Designing a minibinder against a LysR family substrate-binding domain

The target is a LysR family substrate-binding domain-containing protein from Enterobacteriaceae.

Target sequence: MLEAKYDVGLVFNPGPVRLLQCLTLHRENLCLAVNETHSLADEKKVGVDRLKNEPIIATPHSVAPVLRDMIDLYLRQGGIEPYYRLETQLQQTIISLVAEGIGVAIVPESVKKLHYAGVKYLELEQSPAIEQVIIWHQDNSNPALNSFTRLARAIAER

Starting binder: MPRRYRQILEITLRDASGNEIRITIPLEEPAASDLDRLASIQRQSLAEIGGPWTIFLRIRTEEVQ

Predicted structure:
């Protein structure tokens, strides 16, 4: 929810919200992080069915509700009841636990930039995309907002 | 001499615990680089900490001497 004292929110898209306009700046897929010795480690892309009975490490819902809802929905739409073995806040901690073989993790593709040894990253078939968006109230009367959103549209179209 | 005005950008970064940092900067032309930098910082926070910062902006006008 965007509090009235702010003109613009820069957020990861939680889905449609009444009275808010939304403009996407960036999208990225999720991927699967596995230990390098995992049976899936040599595959480039896997379907959600391959995650049945895999222990999952993820952020708590309270910390990352958009990411967690996206993971939950992806698994359930693929017929998998999510089975979260561990929850921890930091992606770096999650990936280090994956490197130790504690479980697998579904993470944003940009997590690959952390370059952890002992981890392989696999594409996920039909991966949802995390959208980075700006949001603003449709009734916002700040005269500076129009030029700002026009600029944001130019960024989005690059 | 006519009065001159400049836009300022008030930036609030909020973490998952509700802690906030507020930064105020001049909104220079073109403002594209400011939004790009904020977007890049937010994507980095998603990649590193799982509970990425939420960023709120307020655009205000101030008189320039």
């Amino acid at each position: 929810m965007l509090e009235a004292k702010y003109d613009v929110g820069l957020v990861f898209n939680p889905g449609p919200v009444r009275l808010l306009q939304c403009l996407t700046l960036h999208r990225e897929n999720l991927c699967l992080a596995v230990n390098e010795t995992h049976s899936l480690a040599d595959e480039k892309k896997v379907g959600v069915d391959r995650l049945k009975n895999e222990p999952i490490i993820a952020t708590p819902h309270s910390v990352a509700p958009v990411l967690r809802d996206m993971i939950d929905l992806y698994l359930r739409q693929g017929g998998i009841e999510p089975y979260y073995r561990l929850e921890t806040q930091l992606q770096q901690t999650i990936i280090s636990l994956v490197a130790e073989g504690i479980g697998v993790a579904i993470v944003p593709e940009s997590v690959k930039k952390l370059h952890y040894a002992g981890v392989k990253y696999l594409e996920l078939e039909q991966s949802p995309a995390i959208e980075q968006v700006i949001i603003w109230h449709q009734d916002n009367s700040n005269p500076a907002l129009n030029s700002f959103t026009r600029l944001a549209r130019a960024i989005a179209e690059r | 001499m006519p009065r001159r005005y400049r836009q300022i950008l008030e930036i609030t970064l909020r973490d998952a615990s509700g802690n906030e940092i507020r930064i105020t900067i001049p909104l220079e032309e073109p403002a594209a680089s400011d939004l790009d930098r904020l977007a890049s910082i937010q994507r980095q926070s998603l990649a590193e900490i799982g509970g990425p910062w939420t960023i709120f902006l307020r655009i205000r006008t101030e008189e320039v001497q």

All structures and binding changes here are a computational model's predictions, not experimental observations.

What happens with A47S and E48V in the binder's helix and L57A in its third strand?

Result: The candidate comes out far behind in the prediction, with a shifted pose. Binder Ala57 keeps its backbone hydrogen bonds to target Asp7 and Val8 but loses leucine's packing against Val8 and Phe148, suggesting that strand pairing needs hydrophobic support. The helix substitutions also give up contacts, with target Ser110 and Gln91.

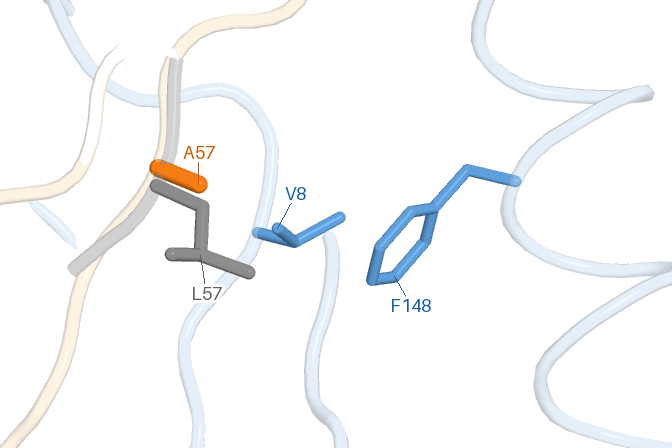
L57A beside target Val8 and Phe148, with the old side chain gray, the new one orange and target residues blue. These views use one predicted model apiece and draw its polar contacts as dashes; a bond that most other predictions lack is treated as absent in the text.

How does the binder respond to I49T at the helix's end, G51A in the following loop and I59L in the third strand?

Result: This combination is computed to be favorable and becomes the parent sequence. Binder Ala51 adds a methyl group that rests against target Val63 and Ala64, which glycine only grazed. Leu59 preserves isoleucine's contacts, including packing on target Ala144 and Phe148, while Thr49 lets go of target Leu90. The loop packing may help, though no substitution is tested alone.

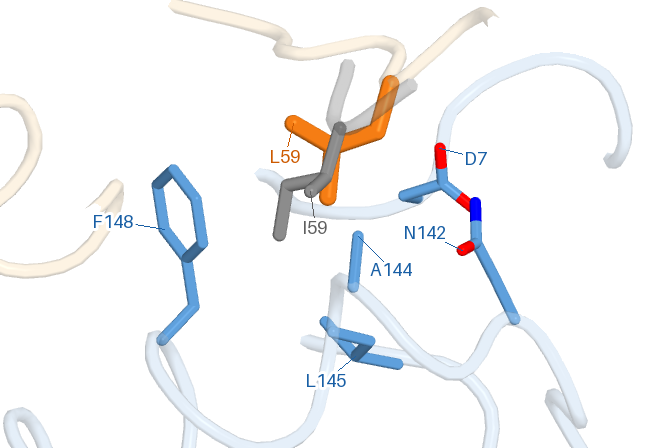
I59L among target Asp7, Asn142, Ala144, Leu145 and Phe148.

What about T12V in the first strand, G50Y in the loop and F56I in the third strand?

Result: The prediction puts this candidate far behind. Binder Tyr50 reaches target Leu67, Gln91 and Pro108, but the pose shifts. Val12 loses target Tyr6, Ile56 loses target Leu2 and Gly9, and the salt bridge from binder Arg14 to target Glu3 disappears. Accommodating the ring may cost contacts elsewhere.

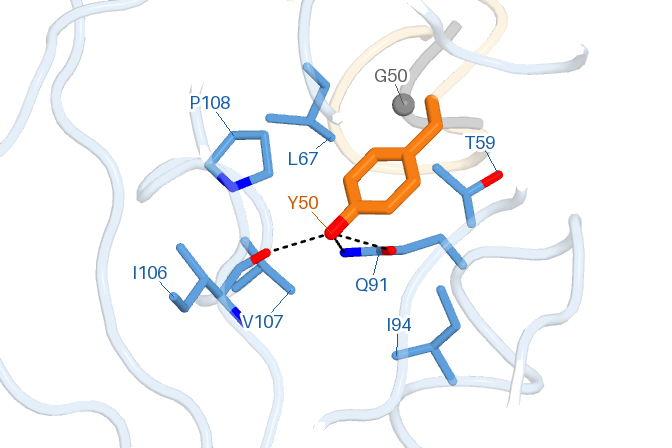
G50Y near target Leu67, Gln91 and Pro108.

How do A16I, E48F and R58H, in a loop, the helix and the third strand, fare?

Result: They are computed to be unfavorable. Binder Ile16 still touches target Pro65, Phe48 adds packing on target Gln92, and His58 forms hydrogen bonds to target Lys5 and Asp7. These contacts, mostly gains, do not explain the decline.

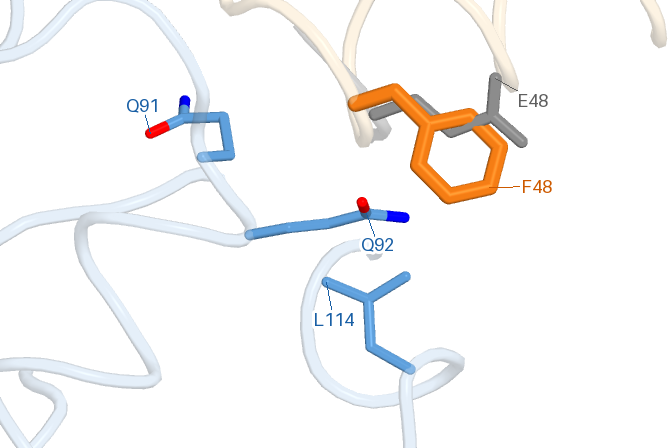
E48F beside target Gln91, Gln92 and Leu114.

What does the helix substitution Q42G do alongside A51L and F56Y?

Result: The candidate comes out well behind in the prediction. Binder Gln42 hydrogen-bonds to the target's Leu10 backbone and Gln132 while packing against Leu10 and Phe12. Glycine supplies none of this and tends to loosen helices, a plausible reason for the shifted pose. Leu51 also loses target Ala64, and Tyr56 loses target Gly9.

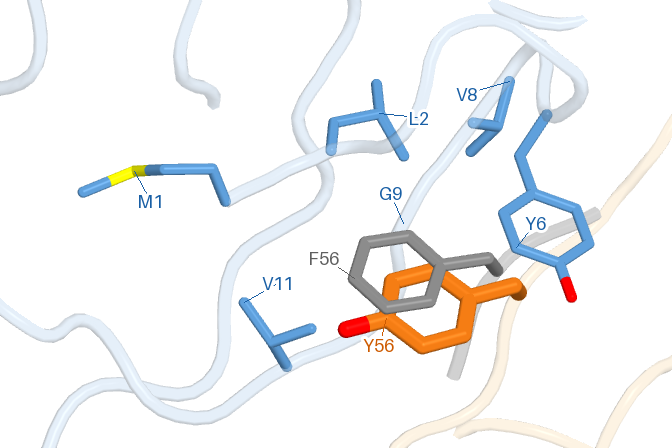
F56Y near target Leu2, Tyr6 and Gly9.

What follows from A16L combined with A39R and L46N in the helix?

Result: The set is computed to be strongly unfavorable, with no reliable binding pose. In the parent sequence, Leu46 covers target Phe12 and Pro108, a hydrophobic patch that polar asparagine probably suits poorly. Arginine may also crowd position 39, where the binder's backbone hydrogen-bonds to target Gln132.

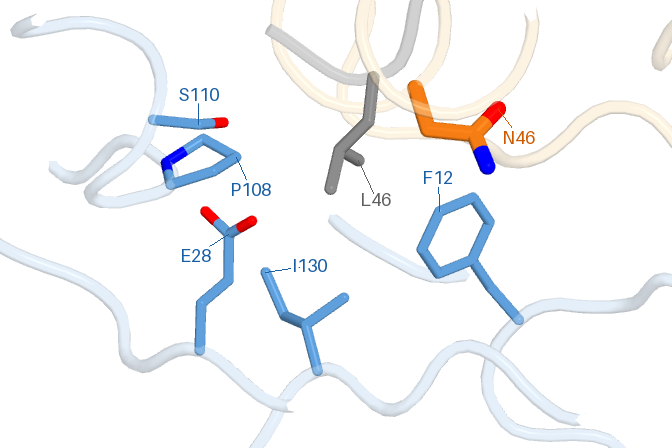
L46N overlaid on the parent's pose, near target Phe12, Pro108 and Ile130.

How does Q42W perform with the strand substitutions F56I and L59V?

Result: This candidate falls far behind in the prediction, and the model cannot place it confidently. Tryptophan cannot reproduce the hydrogen bonding of glutamine's amide, while the smaller strand residues may cover target Leu2, Tyr6 and Phe148 less well. Any of these could contribute.

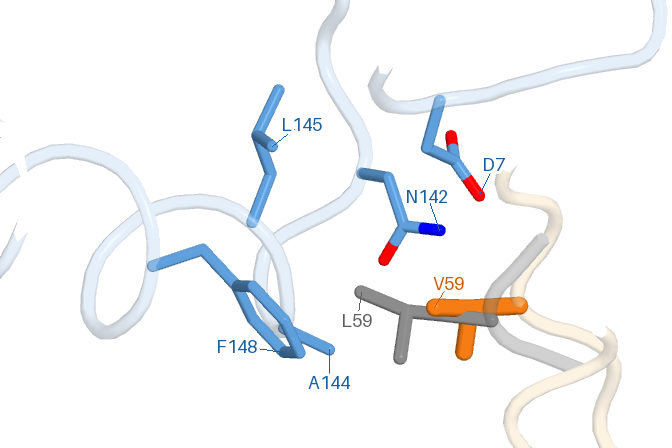
L59V overlaid on the parent's pose, near target Ala144, Leu145 and Phe148.

What is the effect of R43S in the helix plus R58K and L59F in the third strand?

Result: The candidate comes out about level in the prediction, so the parent sequence stays. Binder Ser43 gives up arginine's grip on target His26 and Gln132. Meanwhile Lys58 forms a salt bridge with target Asp7, and Phe59 adds packing on that same residue. Gains and losses may cancel.

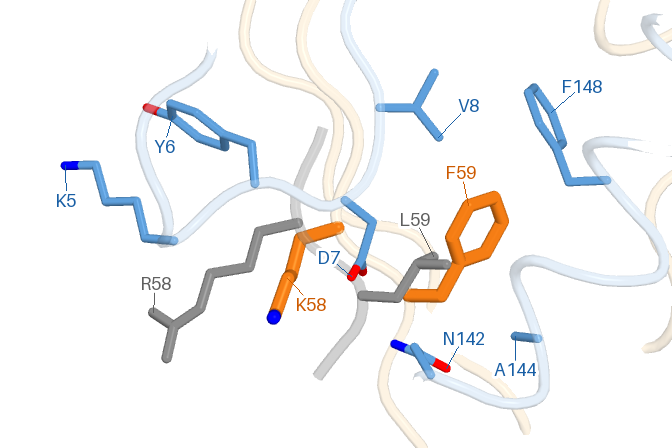
L59F and R58K near target Lys5, Asp7, Ala144 and Phe148.

Where do A39L, G50L and R58M leave the binder?

Result: They leave it far behind in the prediction, without a dependable pose. Binder Ala39 lies against target Gln132, and Gly50 sits near target Ala64, Leu67 and Gln91. Leucine may be too bulky at either site, or may restrict a loop that relies on glycine's flexibility.

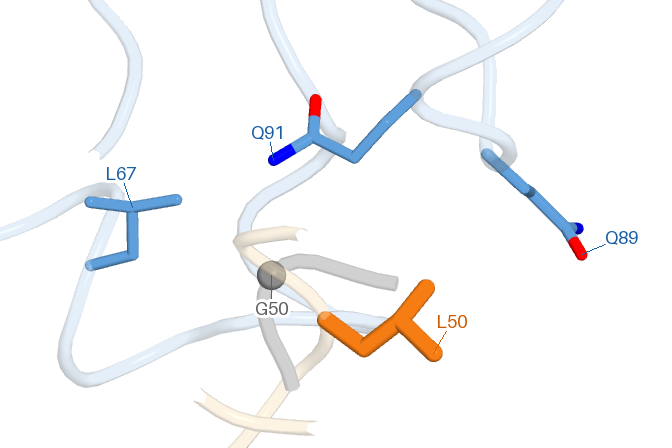
G50L overlaid on the parent's pose, near target Leu67, Gln89 and Gln91.

What do R22K in the second strand, R43Q in the helix and I55P in the third strand produce?

Result: The outcome is computed to be very unfavorable, and no trustworthy pose emerges. Binder Ile55 pairs backbone to backbone with target Leu10. Proline lacks an amide hydrogen and distorts strands, making it the likeliest cause. Lys22 simply retains a positive charge at a position near target Lys5.

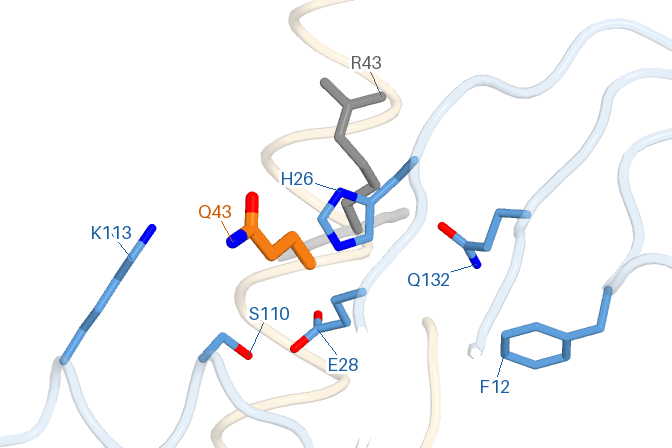
R43Q near target His26, Glu28, Ser110 and Gln132.

How do the helix substitutions L46Y and A47F behave with I55L?

Result: Together they come out a long way behind in the prediction. Binder Tyr46 keeps target Phe12 but loses Pro108, and Phe47 trades target Ser110 and Leu114 for Glu28 and Pro108. Leu55 preserves isoleucine's contacts, so the rings seem the more likely misfit.

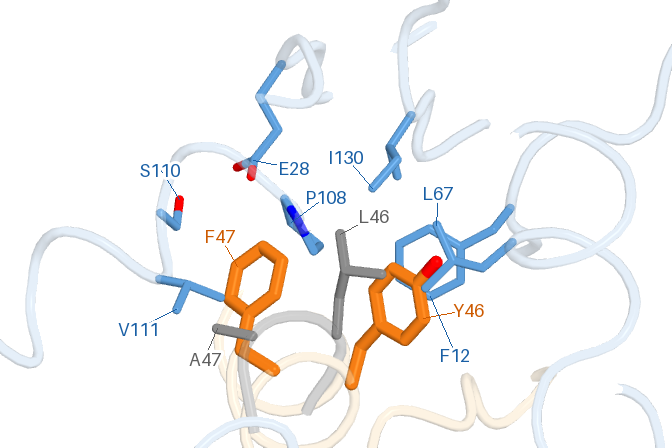
A47F and L46Y around target Phe12, Glu28, Pro108 and Ser110.

What comes of pairing R43L with the loop substitutions A16L and A51S?

Result: The combination is computed to be unfavorable, and the binder shifts. Its Leu43 leaves the polar surroundings of target His26 and Gln132 for Leu10, Phe148, Leu151 and Ala152. Leu16 moves to target Phe12 and Val107, and position 51 to target Ser110 and Gln132. The added hydrophobicity may favor a different, poorer fit.

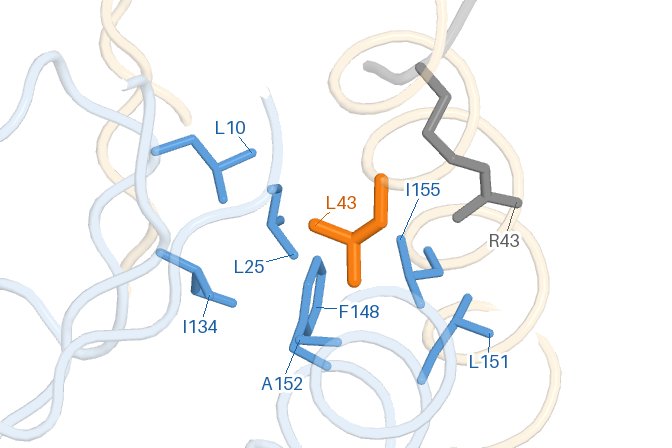
R43L near target Leu10, Phe148, Leu151 and Ala152, with the old binder overlaid on the new pose.

What if the binder takes R43Y, E48A and A51G?

Result: It lands far behind in the prediction. Binder Tyr43 keeps target His26 and hydrogen-bonds to Glu28 but loses Gln132, while Ala48 loses target Leu114. Returning position 51 to glycine removes its packing on target Val63 and Ala64, consistent with that methyl group being useful.

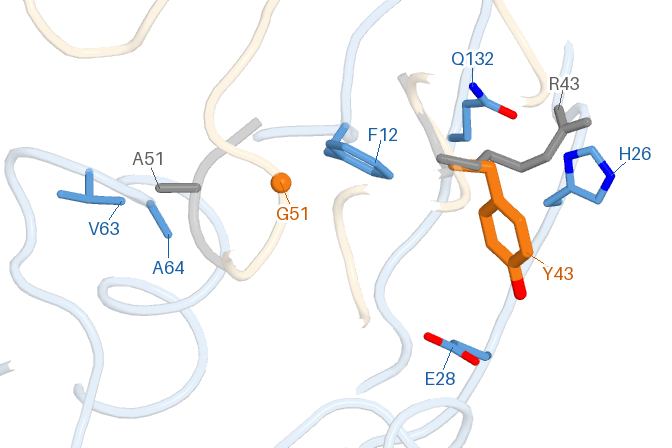
R43Y and A51G with target His26, Glu28, Val63, Ala64 and Gln132.

How does A32P in the helix work with L57I and T61F in the third strand?

Result: This candidate comes out ahead in the prediction and becomes the parent sequence. Binder Pro32 packs against target Ile155 as well as Leu151, and Ile57 retains leucine's contacts. Phe61 covers target Pro143 and Ala144, where threonine made no lasting contact. Binder Gln7 and Leu9 also engage the target's Ala144 backbone and Phe148, respectively. Broader coverage of this largely hydrophobic helix plausibly explains the gain.

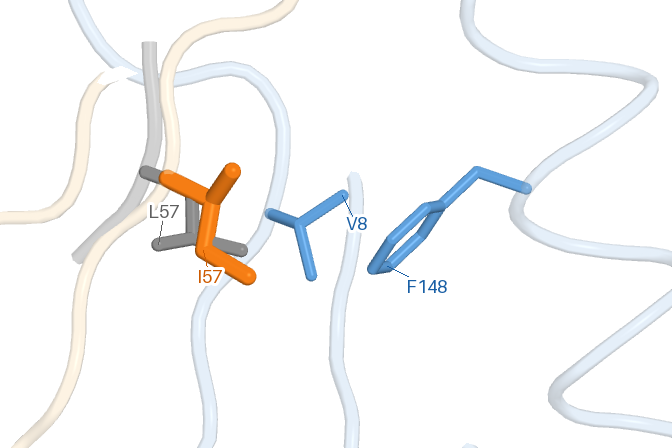
L57I against target Val8 and Phe148.

What happens when the binder's strands carry R14T, F56Y and L59W?

Result: The change is computed to be unfavorable. Binder Thr14 loses the salt bridge to target Glu3, although Tyr56 keeps phenylalanine's packing. Trp59 gains target Val8 but loses Leu145 and the hydrogen bond to Asn142. Binder Gln7 and Leu9 also disengage, perhaps displaced by the large ring.

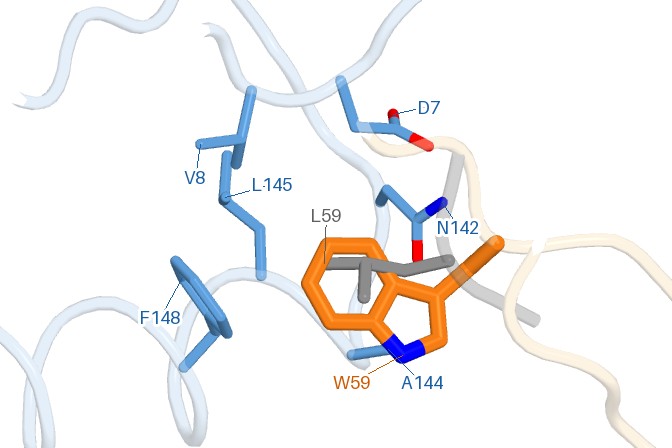
L59W among target Asp7, Val8, Asn142, Leu145 and Phe148.

How does the helix respond to Q42R, R43Q and A47M?

Result: The prediction places this candidate far behind. Binder Arg42 keeps hydrogen bonds to target Leu10 and Gln132 but leaves Phe12, and Gln43 bonds to target His26, Glu28 and Ser110. Met47 loses alanine's close packing on target Ser110, Val111 and Leu114. The new hydrogen bonds apparently cannot offset the lost fit.

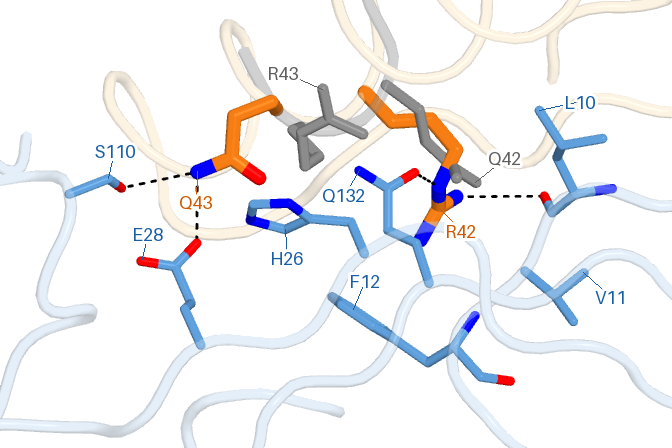
Q42R and R43Q near target Leu10, Phe12, His26, Glu28, Ser110 and Gln132.

What does L35M in the helix do together with I55P and L59I?

Result: The set is computed to be highly unfavorable. The binder adopts a different pose, in which none of these positions holds onto the target. Binder Leu35 had nestled among target Leu25, Ile134, Phe148, Ala152 and Ile155. Since the starting design bound in the model with Ile59, disruption of strand pairing by Pro55 is a likelier explanation, possibly compounded by Met35.

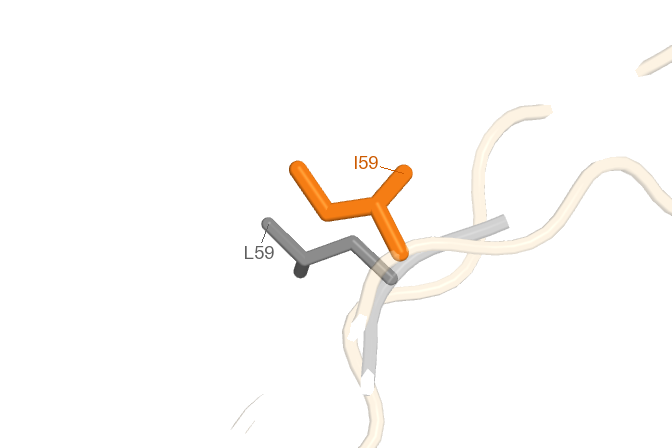
L59I with the old binder overlaid on the new pose and no target residue close enough to draw.

What about E48H with L59F and F61S in the third strand?

Result: This candidate comes out behind in the prediction. Binder His48 adds packing on target Leu114, and Phe59 packs more widely but loses the hydrogen bond to target Asn142. Ser61 abandons target Pro143 and Ala144. As Phe59 appeared earlier in a level candidate, losing the ring at 61 may matter more.

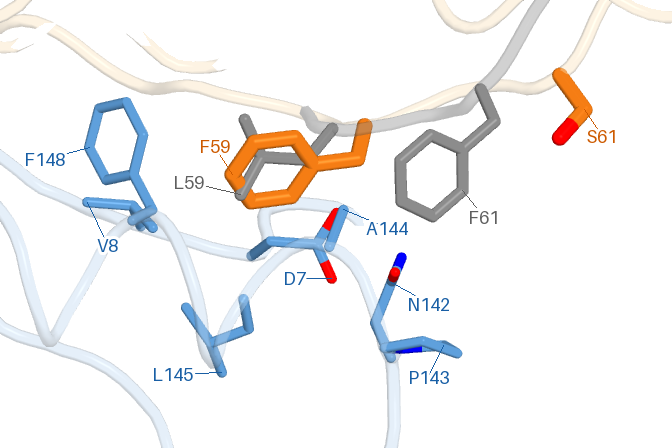
L59F and F61S near target Asn142, Pro143, Ala144 and Phe148.

The best design carries A32P, I49T, G51A, L57I, L59 from I59L, and T61F. It comes out far ahead of the starting binder in the prediction, with a confidently modelled interface.

Final binder: MPRRYRQILEITLRDASGNEIRITIPLEEPAPSDLDRLASIQRQSLAETGAPWTIFIRLRFEEVQ

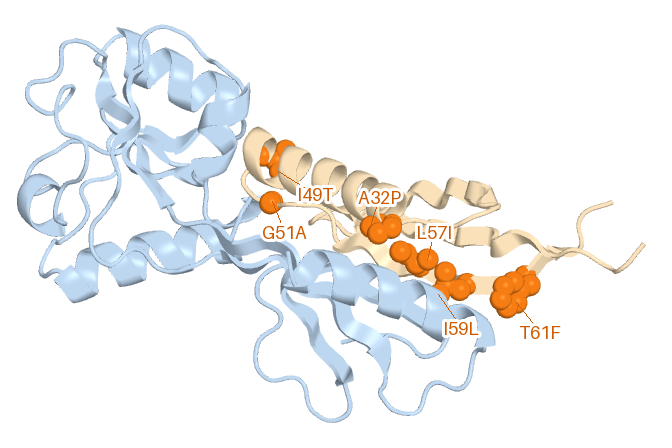
The final complex, with the target pale blue, the binder pale orange and side chains that differ from the start as orange spheres.

For this target, the predictions favor a binder strand that pairs with target Asp7, Val8 and Leu10, backed by hydrophobic side chains. On the binder, that means Ile55, Phe56, leucine or isoleucine at 57, a medium-sized residue such as leucine at 59, and a ring at 61 over target Pro143 and Ala144. Binder Arg14 adds a salt bridge to target Glu3.

Along the binder's helix, the predictions favor Pro32 and Leu35 against the hydrophobic surface around target Ile155, Gln42 linking target Leu10 and Gln132, and Leu46 on target Phe12 and Pro108. Arg43 suits target His26 and Gln132, though serine appears tolerable in one combination. Binder positions 39, 47, 50 and 51 do best small, with glycine at 50 and alanine at the others.

The predictions disfavor proline in the pairing strand, trimming its hydrophobic side chains, replacing Gln42 or Leu46, and adding bulk at the small positions. Because substitutions were tested in groups, these preferences for individual positions remain inferences.